Interviewer: A tryptophan on a strand, with a phenylalanine beside it, marks this site on a transcriptional regulator from the Terrabacteria group. The binder is a nanobody, numbered sequentially rather than by an antibody scheme.

The target is: MEQKKLSEMSEQELRHEIQQYKEKMRKAEMNGILNEYDVYQSKVIVAESYLVDRNKIEIGKIYKLNDGSNQYFKVERLKGIFAWGFRFNSNEPEEGLPIALLQL

The starting binder is: EVQLVESGGGLVQPGGSLTLSCAASGSSWYSHLVAWYRQAPGKKRELVAGINNPDLAIYMDSVKGRFTISRDNAKNSVYLQMNSLRAEDTAVYYCAASRYWIPFLGTRYWGQGTLVTVSS

How certain is any of this?

Designer: Both the structures and the effects on binding are computed, not measured, and may be mistaken.

Interviewer: The first round is I58S/I102T/L105E, in the binder's CDR2 and CDR3. What happens?

Designer: Predicted binding is reduced. Three hydrophobic side chains become polar, but neither the start nor the variant has a reliable placement on the target, so contacts can't explain it.

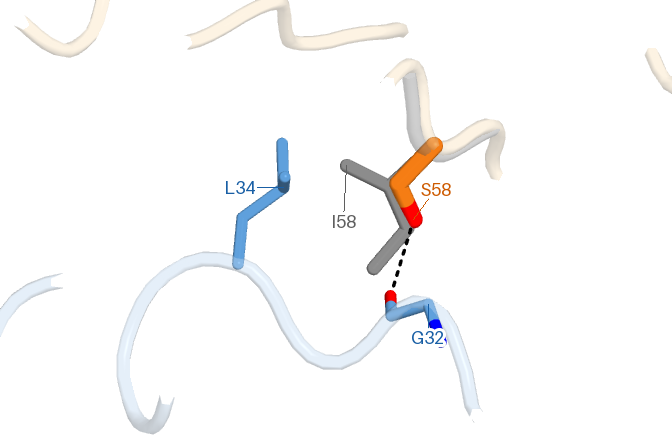
I58S is overlaid near target Gly32 and Leu34, with the old side chain gray, the new one orange and target residues blue. Only one of the repeated predictions is pictured each time, with dashes for its possible hydrogen bonds; a bond that most other predictions lack is treated as absent in the text.

Interviewer: And I58S/P103R?

Designer: It is inferior by the score, and its placement is also uncertain. Both rounds shrink binder Ile58, but this one also trades a rigid CDR3 proline for arginine, so the cause stays open.

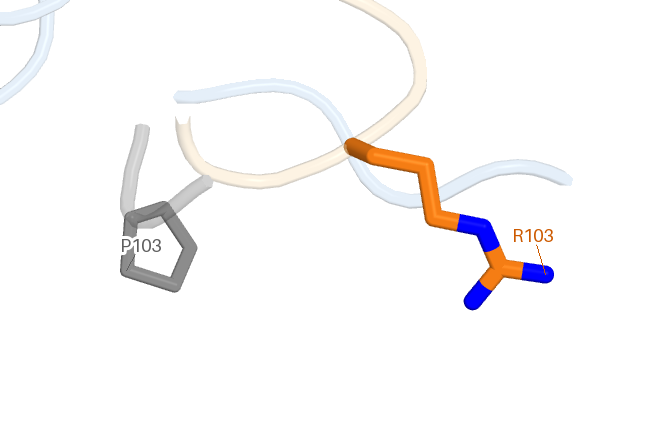
P103R is overlaid, with no target residue close enough to draw.

Interviewer: What about A57P/S98D, in CDR2 and CDR3?

Designer: It is predicted to bind far more tightly and becomes the baseline. The binder now has a defined placement, yet its Pro57 only grazes target Lys79, and its Asp98 target Gly96. Such light contacts don't explain the gain. Either swap may help shape its loop, with proline perhaps restricting the backbone.

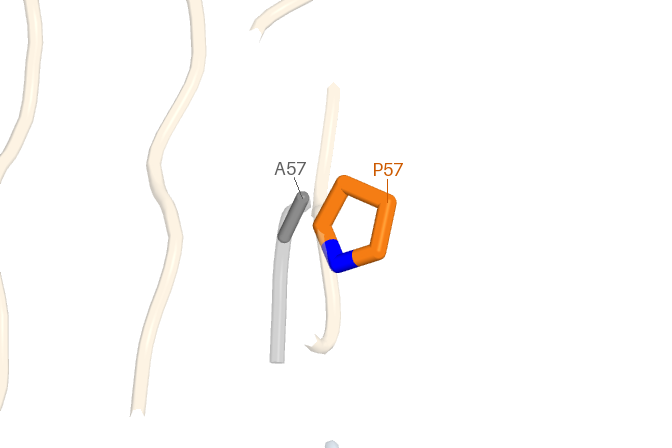
A57P is shown, with no target residue close enough to draw.

Interviewer: From there, N52K/I102L?

Designer: The predicted effect is strongly negative, and the placement becomes unreliable. In the baseline, CDR2's Asn52 hydrogen-bonds to the backbone of target Lys79 and lies against Phe82, while CDR3's Ile102 meets target Gln41. Lysine may be too long for that space, or leucine's different branching may fit poorly.

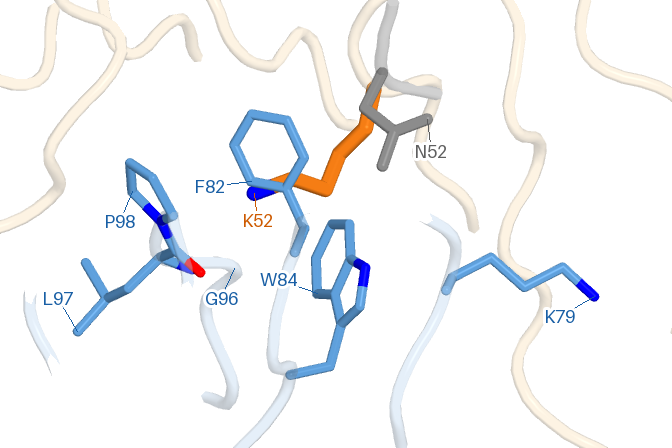
N52K is overlaid near target Lys79, Phe82 and Trp84.

Interviewer: How does G50S/R99Y fare?

Designer: It is far inferior by the score, with no dependable complex. CDR2's Gly50 sits just at the edge of target Trp84, so a side chain might crowd that ring. CDR3's Arg99 bonds to target Ser42 through its backbone, which tyrosine could also do unless the loop shifts.

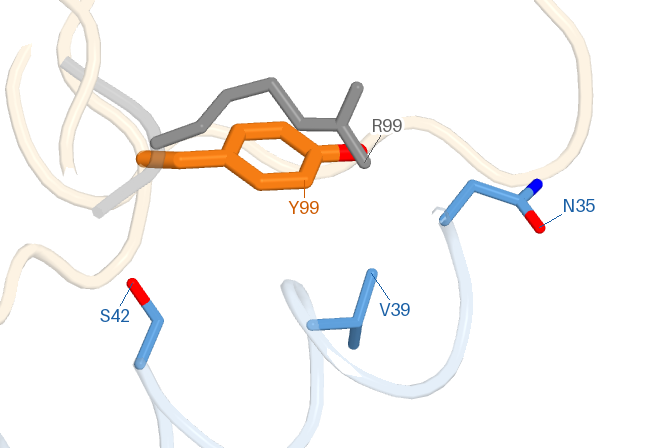
R99Y is overlaid near target Asn35, Val39 and Ser42.

Interviewer: What does Y30R/N52D/R108F do?

Designer: Predicted binding is greatly reduced, and the new contacts are uncertain. CDR1's Tyr30 rests against target Lys43, where arginine would bring like charges together. Aspartate keeps binder Asn52's size but lacks its hydrogen-bond donor, and Phe108 removes a CDR3 positive charge near target Glu95. The round doesn't separate these effects.

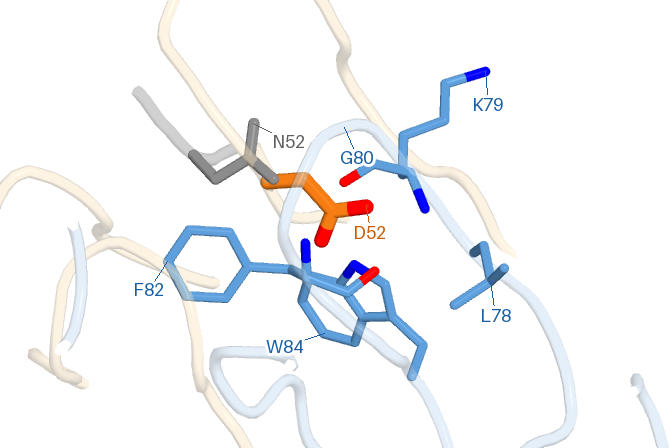
N52D is overlaid near target Lys79, Phe82 and Trp84.

Interviewer: And Y30D/A35M/I58Y/W101V, across all three loops?

Designer: That is predicted to bind far more weakly, without a settled placement. The baseline's Trp101 spans target Val46, Phe82, Pro98 and Leu101, a hydrophobic patch that valine is probably too small to cover. Binder Ala35 and Ile58 both border target Trp84, where larger side chains could clash, and binder Tyr30 loses its ring too.

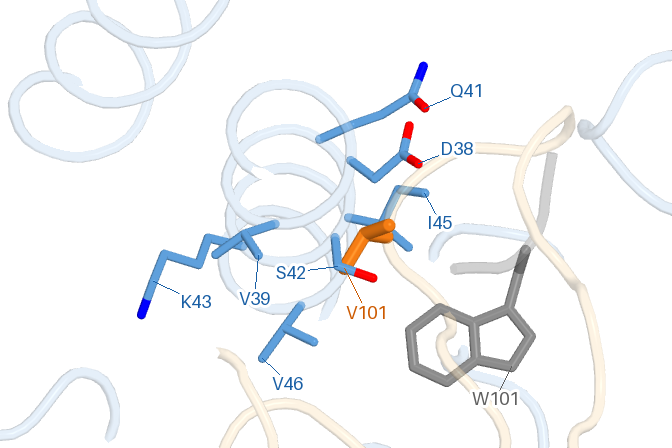
W101V is overlaid near target Ser42, Ile45 and Val46.

Interviewer: What comes of G50Q/L56Q/W101Y/R108V?

Designer: The predicted effect is large and negative, leaving no trustworthy complex. Tyrosine is aromatic but offers the hydrophobic patch less surface than binder Trp101. The two CDR2 glutamines might also crowd target Trp84 and weaken the packing against Lys79, while Val108 gives up a charge near target Glu95.

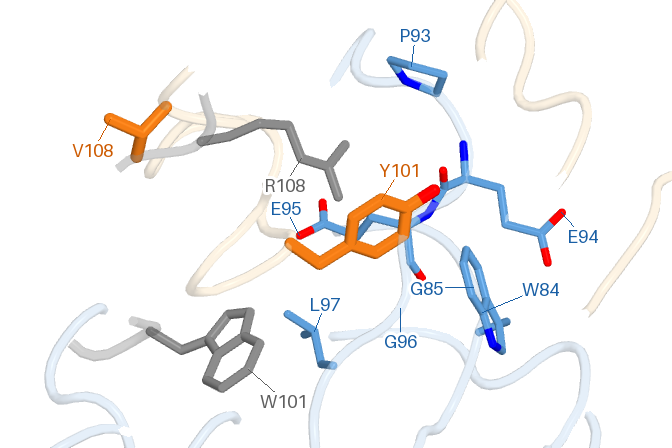
W101Y and R108V are overlaid, with target Trp84, Glu95 and Gly96 drawn.

Interviewer: How about L56H/I58E/P103N?

Designer: Predicted binding is reduced, even though CDR2's Glu58 forms a salt bridge with target Arg77 and still lies against Trp84. Binder His56 only brushes target Lys79, and binder Asn103 target Asp67, where leucine and proline pack more closely. Binder Trp101 also loses target Phe82. The new charge pair apparently doesn't repay the looser packing.

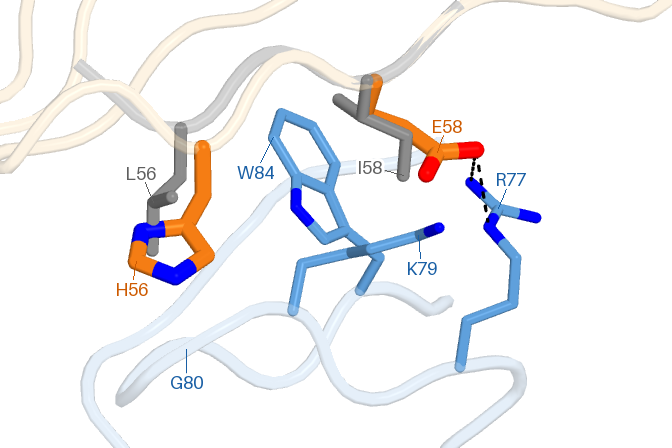
I58E and L56H are shown with target Arg77, Lys79, Gly80 and Trp84.

Interviewer: What happens with H32Y/L33T/I58S?

Designer: It is far inferior by the score and can't be placed reliably. In the baseline's CDR1, His32 meets target Val46, and Leu33 covers target Phe82, Trp84 and Gly96. Binder Ile58 also meets that tryptophan, so small polar residues at 33 and 58 plausibly strip its hydrophobic cover. The bulkier Tyr32 may contribute.

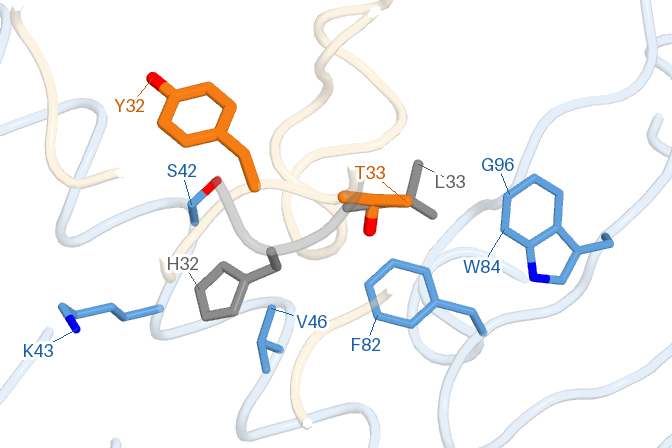
L33T and H32Y are overlaid near target Val46, Phe82 and Trp84.

Interviewer: And H32W/N52I/I102H?

Designer: Predicted binding is sharply reduced, with the placement again in doubt. Tryptophan may be too bulky beside target Val46. Isoleucine's side chain can't hydrogen-bond to target Lys79, and histidine changes the shape presented to target Gln41. Any of these could matter.

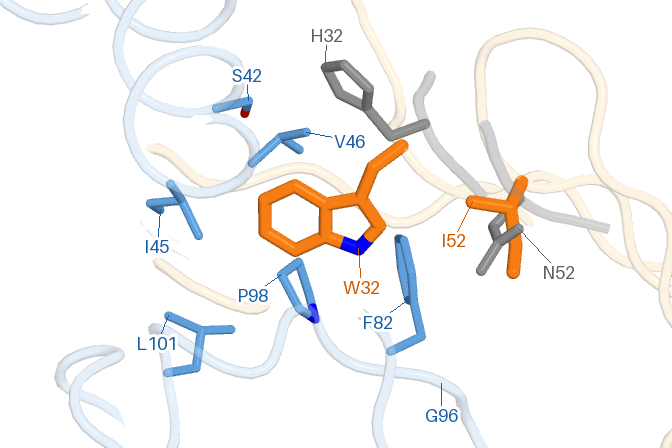
H32W and N52I are shown with target Ser42, Val46 and Phe82.

Interviewer: What about H32N/F104W/L105Y?

Designer: The predicted effect is positive, so this becomes the baseline. CDR1's compact Asn32 keeps target Val46 and adds Phe82. In CDR3, position 104 has no lasting contact before or after, and 105 loses a faint one with target Asp38. The contacts point toward Asn32, but the aromatic swaps could act through loop shape.

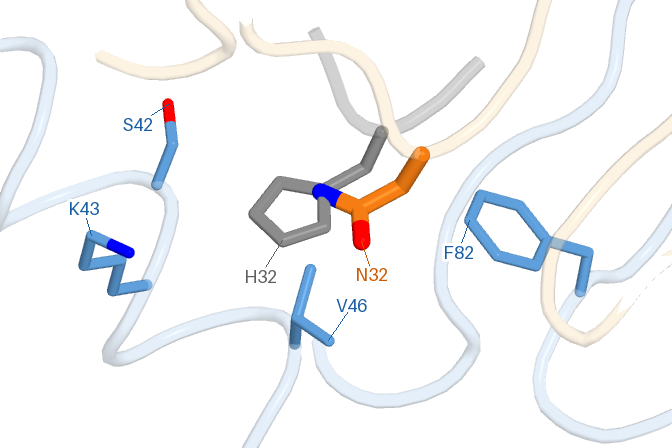
H32N is shown with target Ser42, Lys43, Val46 and Phe82.

Interviewer: How does N32Y/W101Y compare?

Designer: It is predicted to bind more weakly. Binder Tyr32 loses target Val46 and Phe82 and only skims Ser42. Binder Tyr101 lies against target Asp38, whereas tryptophan reaches Ser42, Val46, Pro98 and Leu101. Both positions leave the hydrophobic patch, which probably accounts for the loss.

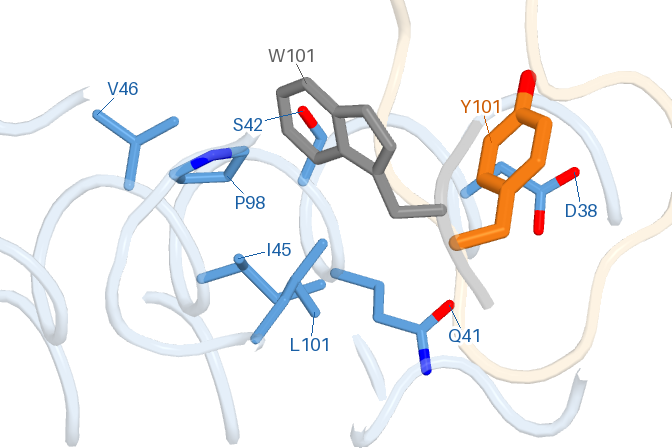
W101Y is shown with target Asp38, Ser42, Val46, Pro98 and Leu101.

Interviewer: And N53F/Y59Q/P103N/Y105R, in CDR2 and CDR3?

Designer: It is inferior by the score. Binder Phe53 gains a glancing contact with target Tyr50, and binder Gln59 loses one with target Arg77. Binder position 103 still grazes target Asp67, and 105 still has no regular partner. These marginal changes don't explain the result.

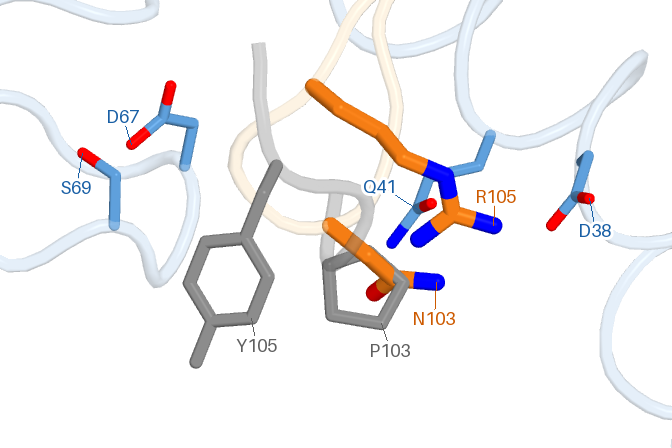
P103N and Y105R are shown with target Asp38, Gln41, Asp67 and Ser69.

Interviewer: What does L56Q/Y100F/W104R do?

Designer: Predicted binding is essentially unchanged, so the baseline stays. CDR3's Phe100, lacking tyrosine's hydroxyl, keeps target Asp38 and adds Val39. Contacts at binder 56 remain faint, and 104 holds none. Elsewhere, binder Asn32 loses target Phe82 and binder Asn52 loses its bond to target Lys79, so gains and losses may cancel.

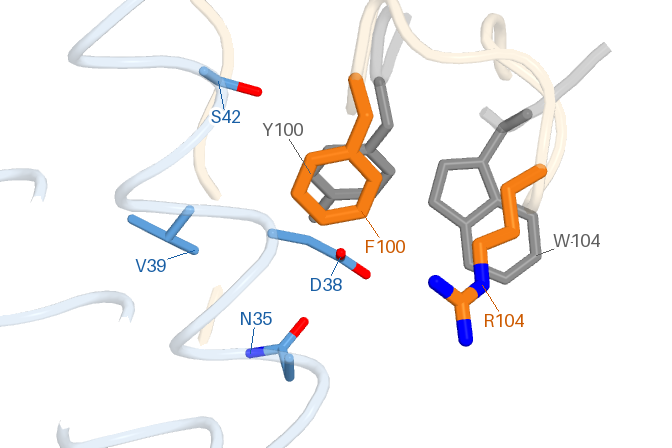
Y100F and W104R are shown with target Asn35, Asp38, Val39 and Ser42.

Interviewer: How about Y30W/I102P?

Designer: The predicted effect is strongly negative, and no reliable complex emerges. The baseline's Ile102 rests against target Gln41 and Asp67. Proline could distort the CDR3 backbone right beside Trp101, though the larger CDR1 ring might also fit poorly against target Lys43.

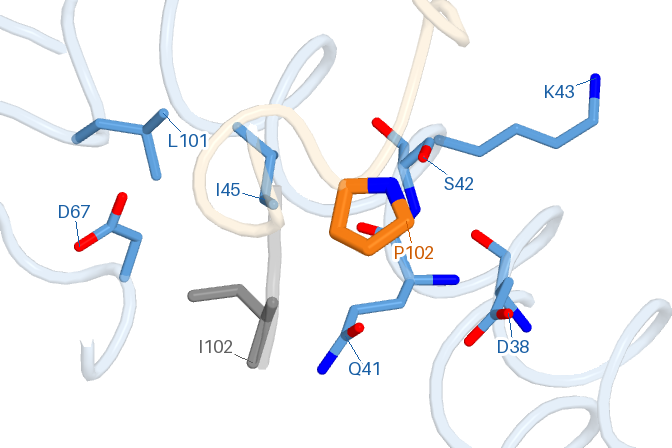
I102P is overlaid near target Gln41, Ile45 and Asp67.

Interviewer: And N32H/N52D/R99S/W104F?

Designer: Predicted binding is improved, and all four swaps enter the baseline. CDR1's restored His32 gives up target Phe82, but hydrogen-bonds to Ser42 and lies against Lys43 and Val46. CDR2's Asp52 keeps target Phe82 while losing hydrogen bonds to Lys79 and Trp84. In CDR3, Ser99 brushes target Ser42 as arginine does, and Phe104 just reaches target Gly68. Framework Met60 gains contact with target Arg77.

No swap can take sole credit. Still, Asn52's hydrogen bonds look dispensable here, and the earlier loss with N52D may reflect its companion swaps or that different baseline.

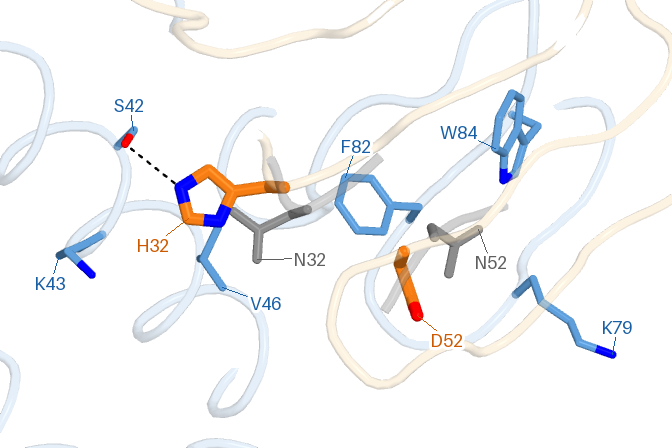
N32H and N52D are shown with target Ser42, Lys43, Val46, Lys79, Phe82 and Trp84.

Interviewer: What happens with H32V/I102N/P103R?

Designer: It is predicted to bind more weakly. Binder Val32 meets target Val46 and Phe82, but loses Lys43 and can't make the hydrogen bond to Ser42. Polar Asn102 in CDR3 keeps target Gln41 but loses hydrophobic Ile45, and binder Met60 leaves target Arg77. A new backbone-to-backbone hydrogen bond between binder Arg103 and target Asp67 seems insufficient to compensate.

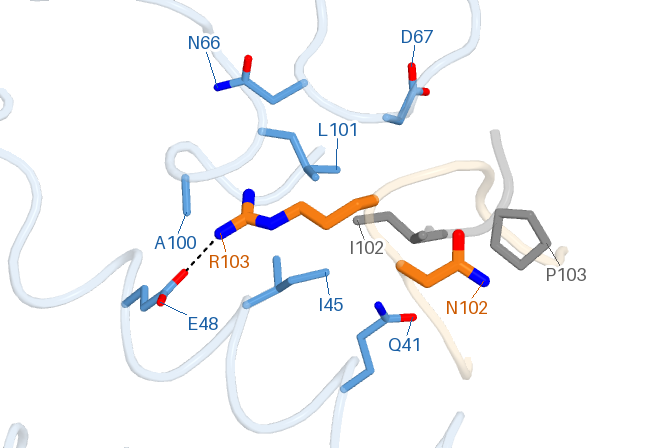
P103R and I102N are overlaid near target Gln41, Ile45 and Asp67.

Interviewer: Which design comes out best overall?

Designer: The baseline after N32H/N52D/R99S/W104F, which is predicted to bind far more tightly than the start and has a confidently modelled interface. Positions 32 and 104 are back to their starting residues, so the net change is N52D/A57P/S98D/R99S/L105Y.

Its sequence is: EVQLVESGGGLVQPGGSLTLSCAASGSSWYSHLVAWYRQAPGKKRELVAGIDNPDLPIYMDSVKGRFTISRDNAKNSVYLQMNSLRAEDTAVYYCAADSYWIPFYGTRYWGQGTLVTVSS

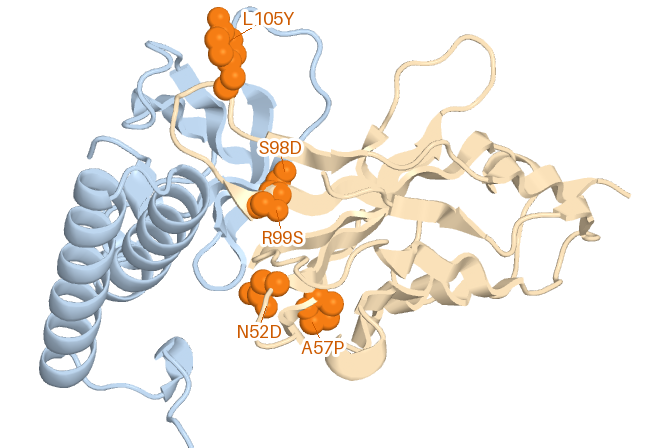
The whole complex shows the target in pale blue and the binder in pale orange, with side chains that differ from the start as orange spheres.

Interviewer: So what does this target want from a binder?

Designer: The predictions favor hydrophobic cover across its helix and strands. Binder Trp101 is central, reaching target Ser42, Ile45, Val46, Phe82, Pro98 and Leu101. Beside it, an aromatic ring at binder 100 suits target Asp38 and Val39, and binder Ile102 suits target Gln41 and Ile45. Binder 32 does best with a modest polar side chain, histidine or asparagine.

On the strands, binder Leu33, Leu56 and Ile58 supply aliphatic surface for target Phe82, Trp84, Lys79 and Arg77, while binder 52 favors short aspartate or asparagine. Framework Leu47 and Met60 extend that cover, and framework Tyr37 hydrogen-bonds to the backbone of target Glu94. The predictions also favor keeping binder Pro57 and Asp98 together, despite their scant contact.

They disfavor designs that shrink binder Trp101, put large rings at 32, enlarge Gly50, or make 33, 58 or 102 polar, even when a salt bridge or hydrogen bond appears in exchange. Since every round combines swaps, each of these preferences remains an inference.